# Tuning a helical minibinder against an Acetobacter sulfate transporter

The starting design was a 75-residue minibinder that laid two helices across a mostly helical surface of an Acetobacter sulfate transporter.

Target, possibly one domain of the protein: MEINREGVVETVLGDKQPRKVFGNAALLQHDTARRMIEEAEAYSALTVEFKQRMFDILEEYEDAMRELYGAQKGGKSGRAQIEDIPCKMKVKVEVYRTQKSDGSIIAAQSLVREILDDMKEDMPPWADSLLRSILQMDDGVGSFSTASLKLAKKAQIPHPKWSLAVRAIESSIRTVRSRRNILFYRADEPHDYTRVAMNFSEIGGHND

Starting binder: NNLEEILKILENSDKAIEEQLALLEKLYELLKEEGDPSFDELIEAVEEYMEELREKQKRIRERIKALKEKMKEEQ

Structure prediction before any mutation:
């Protein structure tokens, strides 16, 4: 790896120094860390997208089950096991204990209601209708749907707290999702499951 | 028993979707009356969601019909 000594580097003090004033080891460490972190951040963005797709699929399944069987709100714990017929593929949903998810939903609802109450007769009729629609858009467990967030992001309500309300809705959806963990299993023989490795330290370790 | 409980939940879901659609249809009409191109993306999003709800309501109503037929056969 060649060490580039042209240009400047920002120091911990926030000032810029010529690269040539630093030793070869310091510049190598600097460039290596930045390169590795930038690549890791790109990979992290891909895993965020994957996680979002997995929750979207899970929510489609849960909607279908509600439509087929009228499933109870939340069930006992929000846990689930989803298995193929040969019992060779399984998805397991685990729940972390947290009180934050309920508080974030209540906070987002309170902000939307506060805007409704604050504007009253000054509210444009379409904005009043939108906010009431958003408050009624329920995913069956008393939280905001991704559809309500899509509508909220495309609306420009003339109230100083509107952008905060949109962020609160988005945060509540993220918080509800973060309390659940999705685990993946595969088996060569029925029921003899092995977890699919999803973290850096486990990927490739079976053969390495 | 369990079939009756499922039926009640599905019928409540149907009613909730009908109420949501009424609100969204009112919102759609109000946005169209503004006549402002700045609402075009919001109008499209409202139309898309109304279509999703109508399709969901159709599936729920078909399930309700099937469930009522099954309960009648078991009696």
């Amino acid at each position: 790896m060649e060490i580039n000594r042209e240009g400047v580097v920002e120091t911990v003090l926030g000032d810029k120094q010529p690269r040539k004033v630093f030793g070869n080891a310091a510049l190598l460490q600097h460039d290596t860390a930045r390169r590795m972190i930038e690549e890791a951040e790109a990979y992290s963005a891909l895993t965020v997208e994957f996680k979002q797709r997995m929750f979207d699929i899970l929510e489609e399944y849960e909607d279908a089950m509600r439509e087929l069987y009228g499933a109870q709100k939340g069930g006992k714990s929000g846990r689930a096991q989803i298995e193929d017929i040969p019992c060779k593929m399984k998805v397991k949903v685990e729940v972390y204990r947290t009180q934050k998810s309920d508080g974030s939903i209540i906070a987002a609802q309170s902000l939307v209601r506060e805007i409704l109450d604050d504007m009253k007769e000054d509210m444009p009729p379409w904005a009043d209708s939108l906010l009431r629609s958003i408050l009624q858009m329920d995913d069956g467990v008393g939280s905001f749907s991704t559809a309500s967030l899509k509508l909220a992001k495309k609306a420009q309500i003339p109230h100083p707290k509107w952008s905060l309300a949109v962020r609160a809705i988005e945060s509540s959806i993220r918080t509800v999702r973060s309390r659940r963990n999705i685990l993946f299993y595969r088996a060569d023989e029925p029921h003899d499951y092995t977890r699919v490795a999803m973290n850096f330290s486990e990927i490739g370790g079976h053969n390495d | 028993n369990n079939l009756e409980e499922i039926l009640k939940i599905l019928e409540n879901s149907d009613k909730a979707i009908e109420e949501q659609l009424a609100l969204l249809e009112k919102l759609y009409e109000l946005l169209k009356e503004e006549g402002d191109p700045s609402f075009d993306e919001l109008i499209e999003a409202v139309e898309e969601y109304m279509e999703e709800l109508r399709e969901k309501q159709k599936r729920i109503r078909e399930r309700i019909k099937a469930l009522k037929e099954k309960m009648k056969e078991e009696q």

Helix 1 ran from target Y69 and G70, past Q136, to W126. Helix 2 returned by target K154 and A147 to E67. All structures and binding effects here came from computation, with nothing measured. Each step made replacements in the best binder so far, called the parent sequence.

## The helices around target W126

The first step combined L24I and L31R. Binder L24 had grazed target S133 and L151, and L31 had rested on target W126. Predicted affinity fell sharply. The variant could not be placed reliably, possibly because arginine brought charge into a hydrophobic patch.

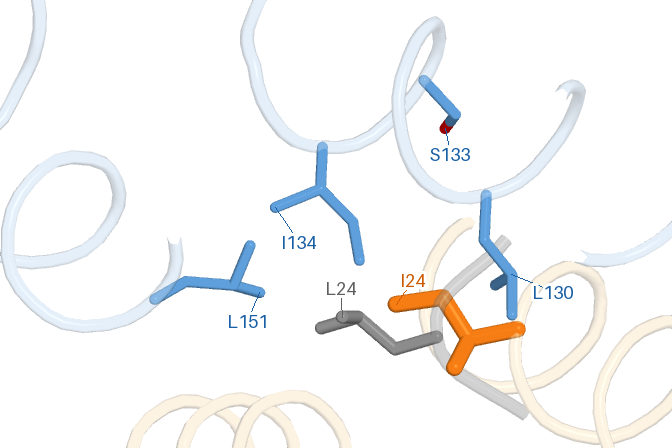
L24I near target L130, S133 and L151, with the old side chain gray, the new one orange and target residues blue. These views use one predicted model apiece and draw its polar contacts as dashes; some don't hold up in repeat predictions, and the text doesn't count them.

Next came A45K, Y49F and K56E, whose original residues touched target K154, M137/A147 and E67, respectively. This binder was predicted to underperform the parent sequence badly. No dependable pose emerged; placing like charges beside target K154 and E67 may have caused repulsion.

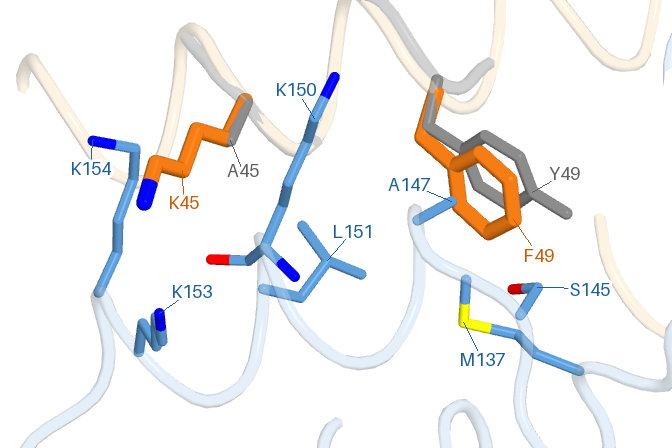
Y49F and A45K overlaid on the parent's pose, near target M137, A147 and K154.

L30V and L31V shortened two leucines lying against target W126, the first also against P125. With these replacements, binding would probably be compromised. V30 kept both partners, but V31 hardly reached the tryptophan, suggesting that valine was too short there.

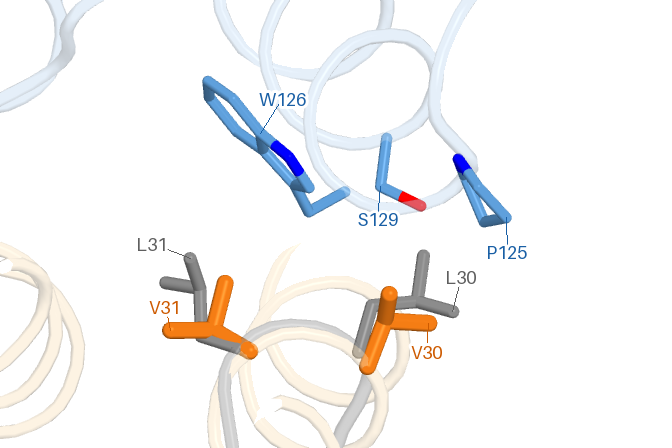
L30V and L31V beside target P125 and W126.

Q20W, L23Q and V46W changed residues that met target M137, Q136 and, faintly, L151. Carrying them, the binder was severely impaired in modelled binding. It had no trustworthy placement, so crowding by the tryptophans was only a guess.

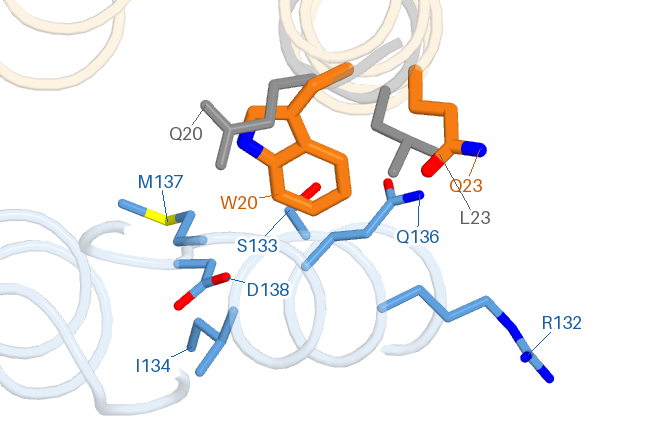
Q20W and L23Q overlaid on the parent's pose, near target S133, Q136 and M137.

L27A and L30F followed. L27 had contacted target W126, S129 and L130, and L30 had covered target P125 and W126. Predicted affinity went up, and this became the parent sequence. A27 sat against target S129 and L130, F30 kept the leucine's partners, and binder E19 and Q20 gained hydrogen bonds to target Q136 and S133, respectively. Aromatic rings pack well against proline and tryptophan, and alanine may have let the helix settle closer, but neither replacement was tested alone.

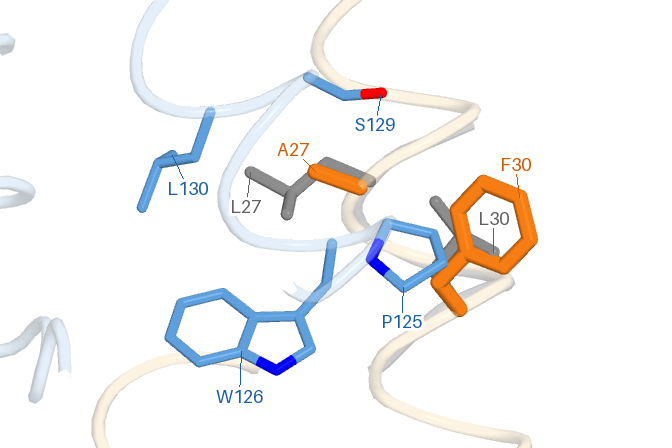
L27A and L30F with target P125, W126, S129 and L130.

## The outer contacts and the hydrophobic patch

I9N, Q20N and I60T altered packing on target G70, hydrogen bonding to S133 and packing on E67, respectively. The variant roughly matched the parent sequence in predicted binding and was set aside. N9 additionally reached target A71 and Q72, N20 still bonded to target S133, and T60 lost steady contact. Gains and losses may have cancelled.

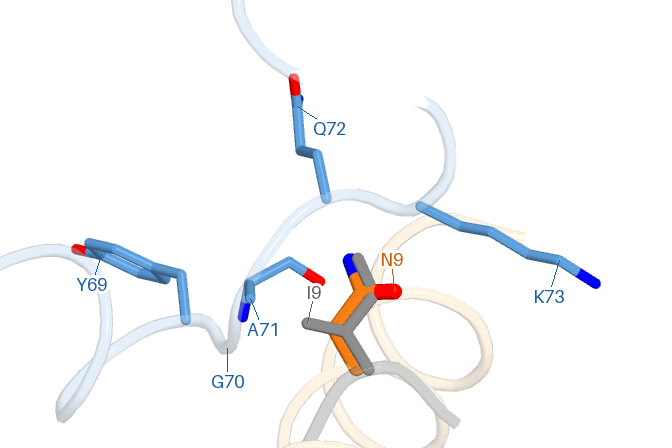
I9N beside target G70, A71 and Q72.

A27I and F30Q revisited the pair over target P125, W126, S129 and L130, while L42F replaced a leucine among target W126, L130, K154 and A155. Binding would probably suffer greatly from this combination. I27 added target W126, Q30 hydrogen-bonded to that residue's backbone, and F42 added target L151. Contacts elsewhere on helix 1 disappeared, so the extra bulk may have shifted the binder.

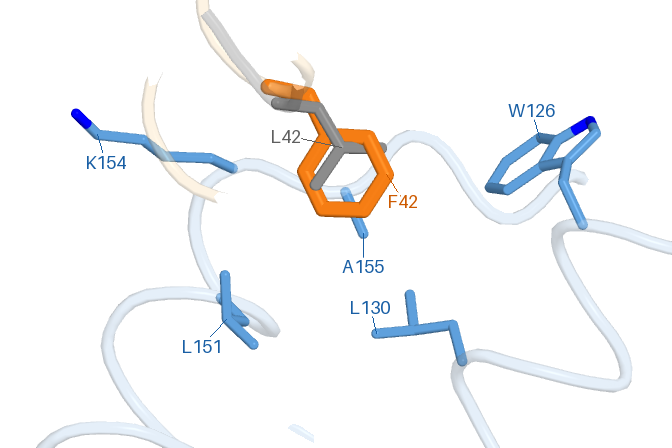
L42F among target W126, L130, L151, K154 and A155.

Another step joined L42F with F30W, over target P125 and W126, and Y49F, whose tyrosine now lay on target A147 and L151. Computed binding was heavily impaired relative to the parent sequence. All three kept their partners, but binder A27 lost target S129 and L130 while gaining W126, as though larger rings had propped up the helix.

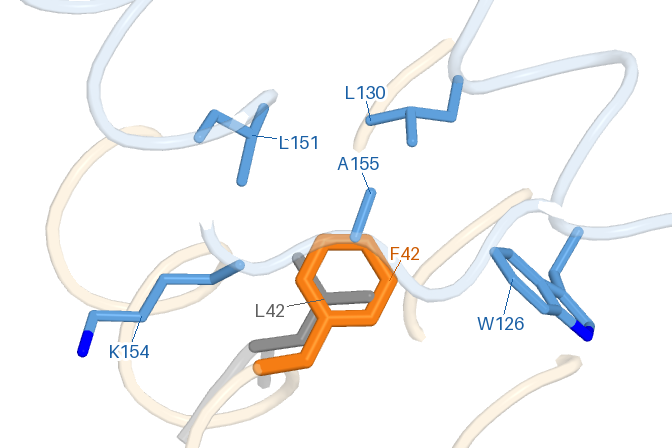
L42F with target W126, L130 and L151.

L23R and Y49G replaced side chains resting on target R132/S133 and A147/L151. Predicted affinity dropped steeply. R23 hydrogen-bonded to target Q136 but sat beside positively charged R132, while G49 made no lasting contact. Repulsion, lost packing and glycine's poor helix propensity could all have contributed.

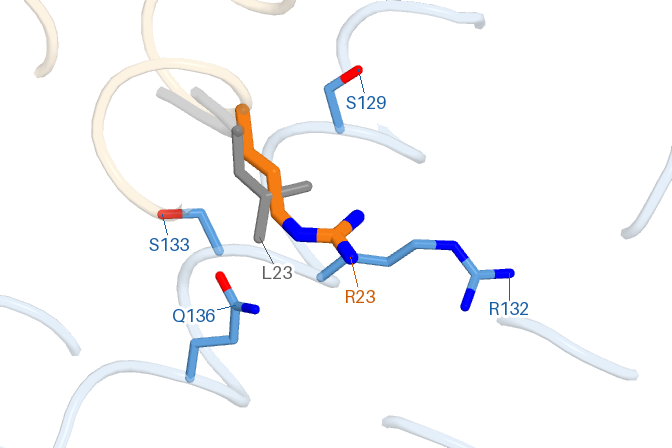
L23R near target R132, S133 and Q136.

A27W, L31F and V46L enlarged residues touching target S129/L130, W126 and, lightly, L130/L151. This binder was expected to fall far short of the parent sequence. No convincing pose was found; plausibly, tryptophan could not fit where alanine had been.

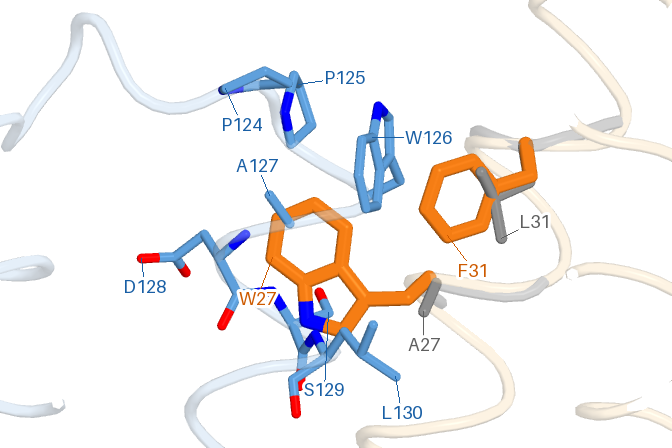
A27W and L31F overlaid on the parent's pose, near target W126, S129 and L130.

F30E and L42F changed two contacts with target W126, and K56R changed one with target E67. If they were made, binding would probably be seriously compromised. The pose was uncertain, though trading an aromatic ring for a charge likely suited the hydrophobic patch poorly.

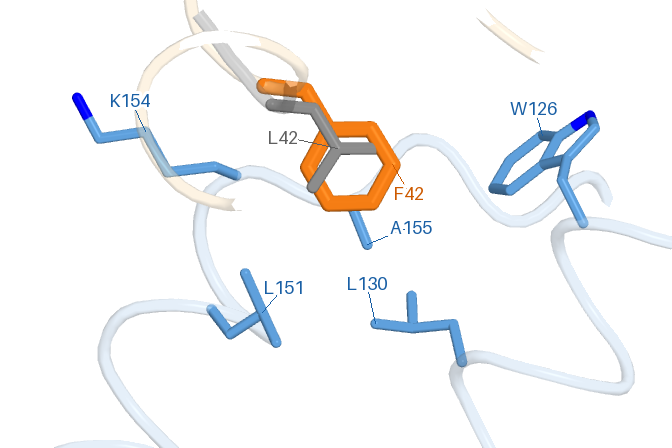
L42F beside target W126, L130 and K154.

## Along target Q136, A147 and K154

E19R and E41D altered a hydrogen bond to target Q136 and a salt bridge to target K154. Carrying both, the binder was essentially unchanged in predicted binding, so the parent sequence stayed. Each new residue only brushed its partner, suggesting that both polar links were dispensable.

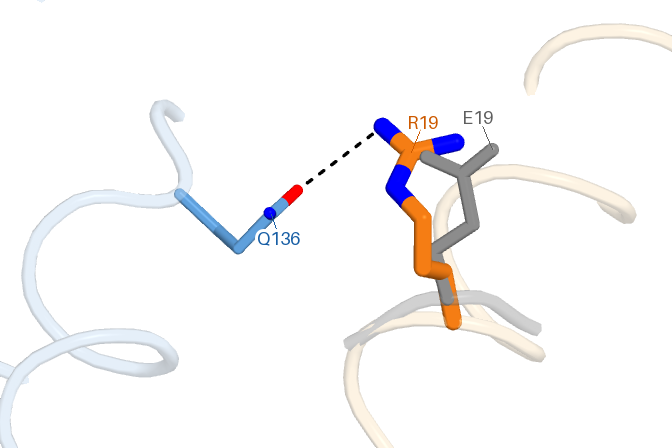
E19R beside target Q136.

I9N, F30Y and Y49N changed residues facing target G70, P125/W126 and A147/L151. Predicted affinity stayed about the same, and none was kept. N9 added target A71, Y30 preserved the ring's packing, and N49 barely reached the surface. Position 49 apparently did not require an aromatic ring.

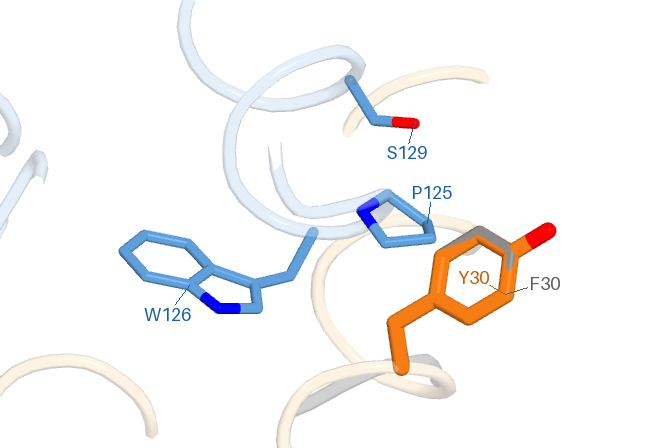
F30Y against target P125 and W126.

F30Y was then paired with Y49I, again over target P125/W126 and A147/L151. In the model this binder about equalled the parent sequence, which was retained. Both residues kept their partners, consistent with tyrosine preserving the ring and isoleucine supplying enough nonpolar surface.

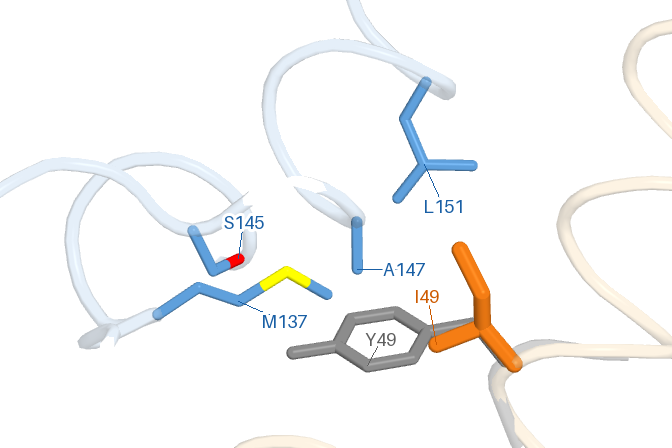
Y49I near target M137, A147 and L151.

L23E and E41L replaced the leucine on target R132 and S133 and the glutamate paired with target K154. Binding would probably be much weaker with them. E23 kept its neighbours and L41 only skimmed the lysine, while hydrogen bonds from binder E19 and Q20 were lost. Since losing the salt bridge had been tolerated earlier, charge at position 23 was the likelier cause.

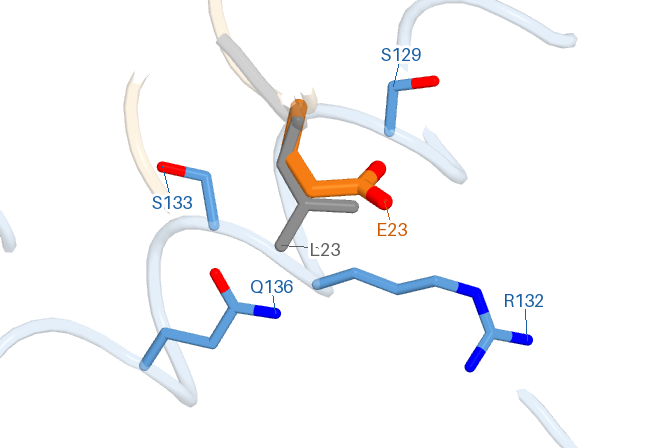
L23E beside target R132, S133 and Q136.

## The length of helix 1 and its neighbours

S13M, Q20N and F39H came together. S13 had lacked a steady partner, Q20 had hydrogen-bonded to target S133, and F39 had leaned on target W126. Carrying these, the binder improved in predicted binding and became the parent sequence. M13 reached target R66, N20 bonded to target S133 and packed against Q136, and H39 stayed on target W126, to which binder E34 now hydrogen-bonded. Methionine's reach toward the arginine's aliphatic stem may have helped, although no replacement was isolated.

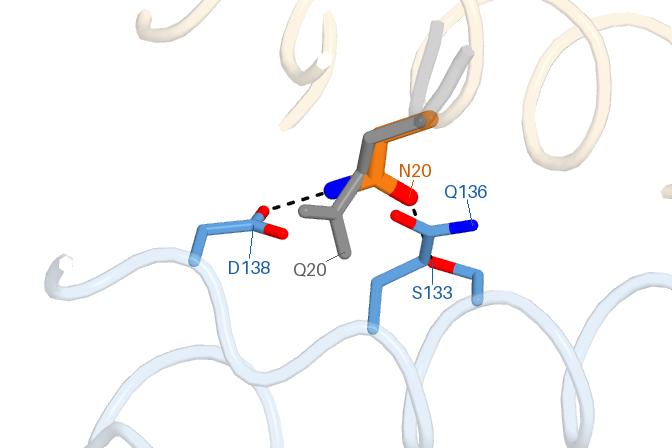
Q20N with target S133, Q136 and D138.

A16L and E41S changed a glancing contact with target Q136 and the salt bridge to target K154. Predicted affinity held roughly level, and neither was carried forward. L16 made a backbone hydrogen bond to target Q136 and touched D139, while S41 hydrogen-bonded to the lysine. These gains may merely have offset the lost bridge and binder L23's lost contact with target Q136.

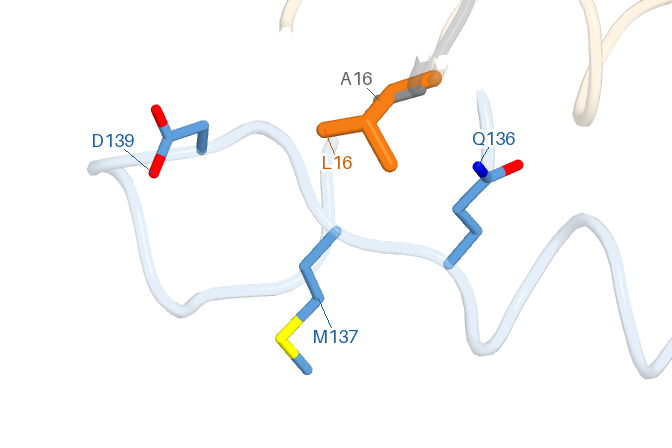
A16L near target Q136, M137 and D139.

L10I, A27L and F30Y replaced residues on target E67, W126/L130 and P125/W126. This binder was predicted to underperform the parent sequence by a wide margin. I10 scarcely met its partner; L27 and Y30 kept theirs, but binder E34 lost its bond to target W126 and binder L42 left target L130. With F30Y tolerated earlier, suspicion fell on bulk at 27 or branching at 10.

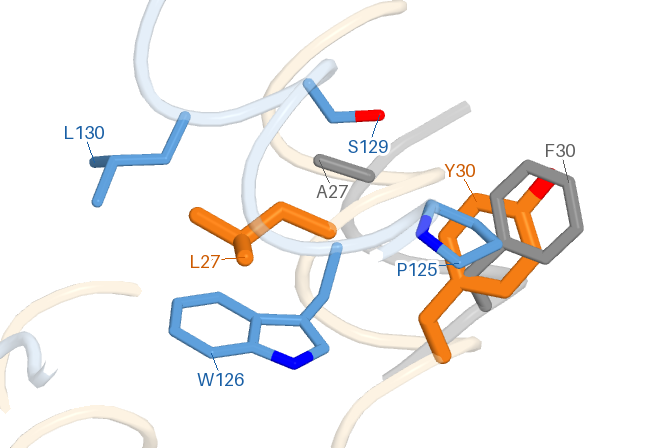
A27L and F30Y with target P125, W126, S129 and L130.

## The whole interface

The best design carried S13M, Q20N, L27A, L30F and F39H. It had a confidently modelled interface and was predicted to bind far better than the start.

Final binder: NNLEEILKILENMDKAIEENLALLEKAYEFLKEEGDPSHDELIEAVEEYMEELREKQKRIRERIKALKEKMKEEQ

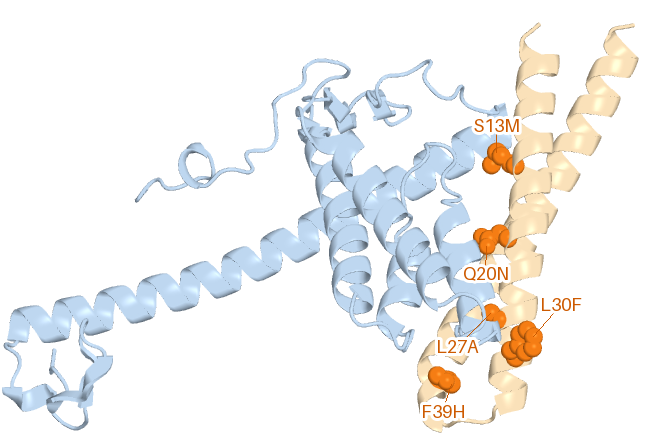
The final complex, with the target pale blue, the binder pale orange and the changed side chains as orange spheres.

The predictions favored a snug cluster around target P125, W126 and L130, made from alanine at binder position 27, phenylalanine or tyrosine at 30, leucines at 31 and 42, and histidine at 39. Along target R132 to Q136, they favored leucine at 23 and an amide at 20. Near target R66 and E67, the best binder used methionine at 13, leucine at 10 and positive charges at 56 and 59.

Binder positions 9, 19, 41 and 49 accepted some variety, and extra contacts alone did not ensure better predicted binding. The choices to avoid, all inferred from combined replacements, were bulk at 27, phenylalanine at 42, polar or charged residues at 23, loss of the ring at 30, valine or arginine at 31, glycine at 49, and like charges facing target E67 or K154.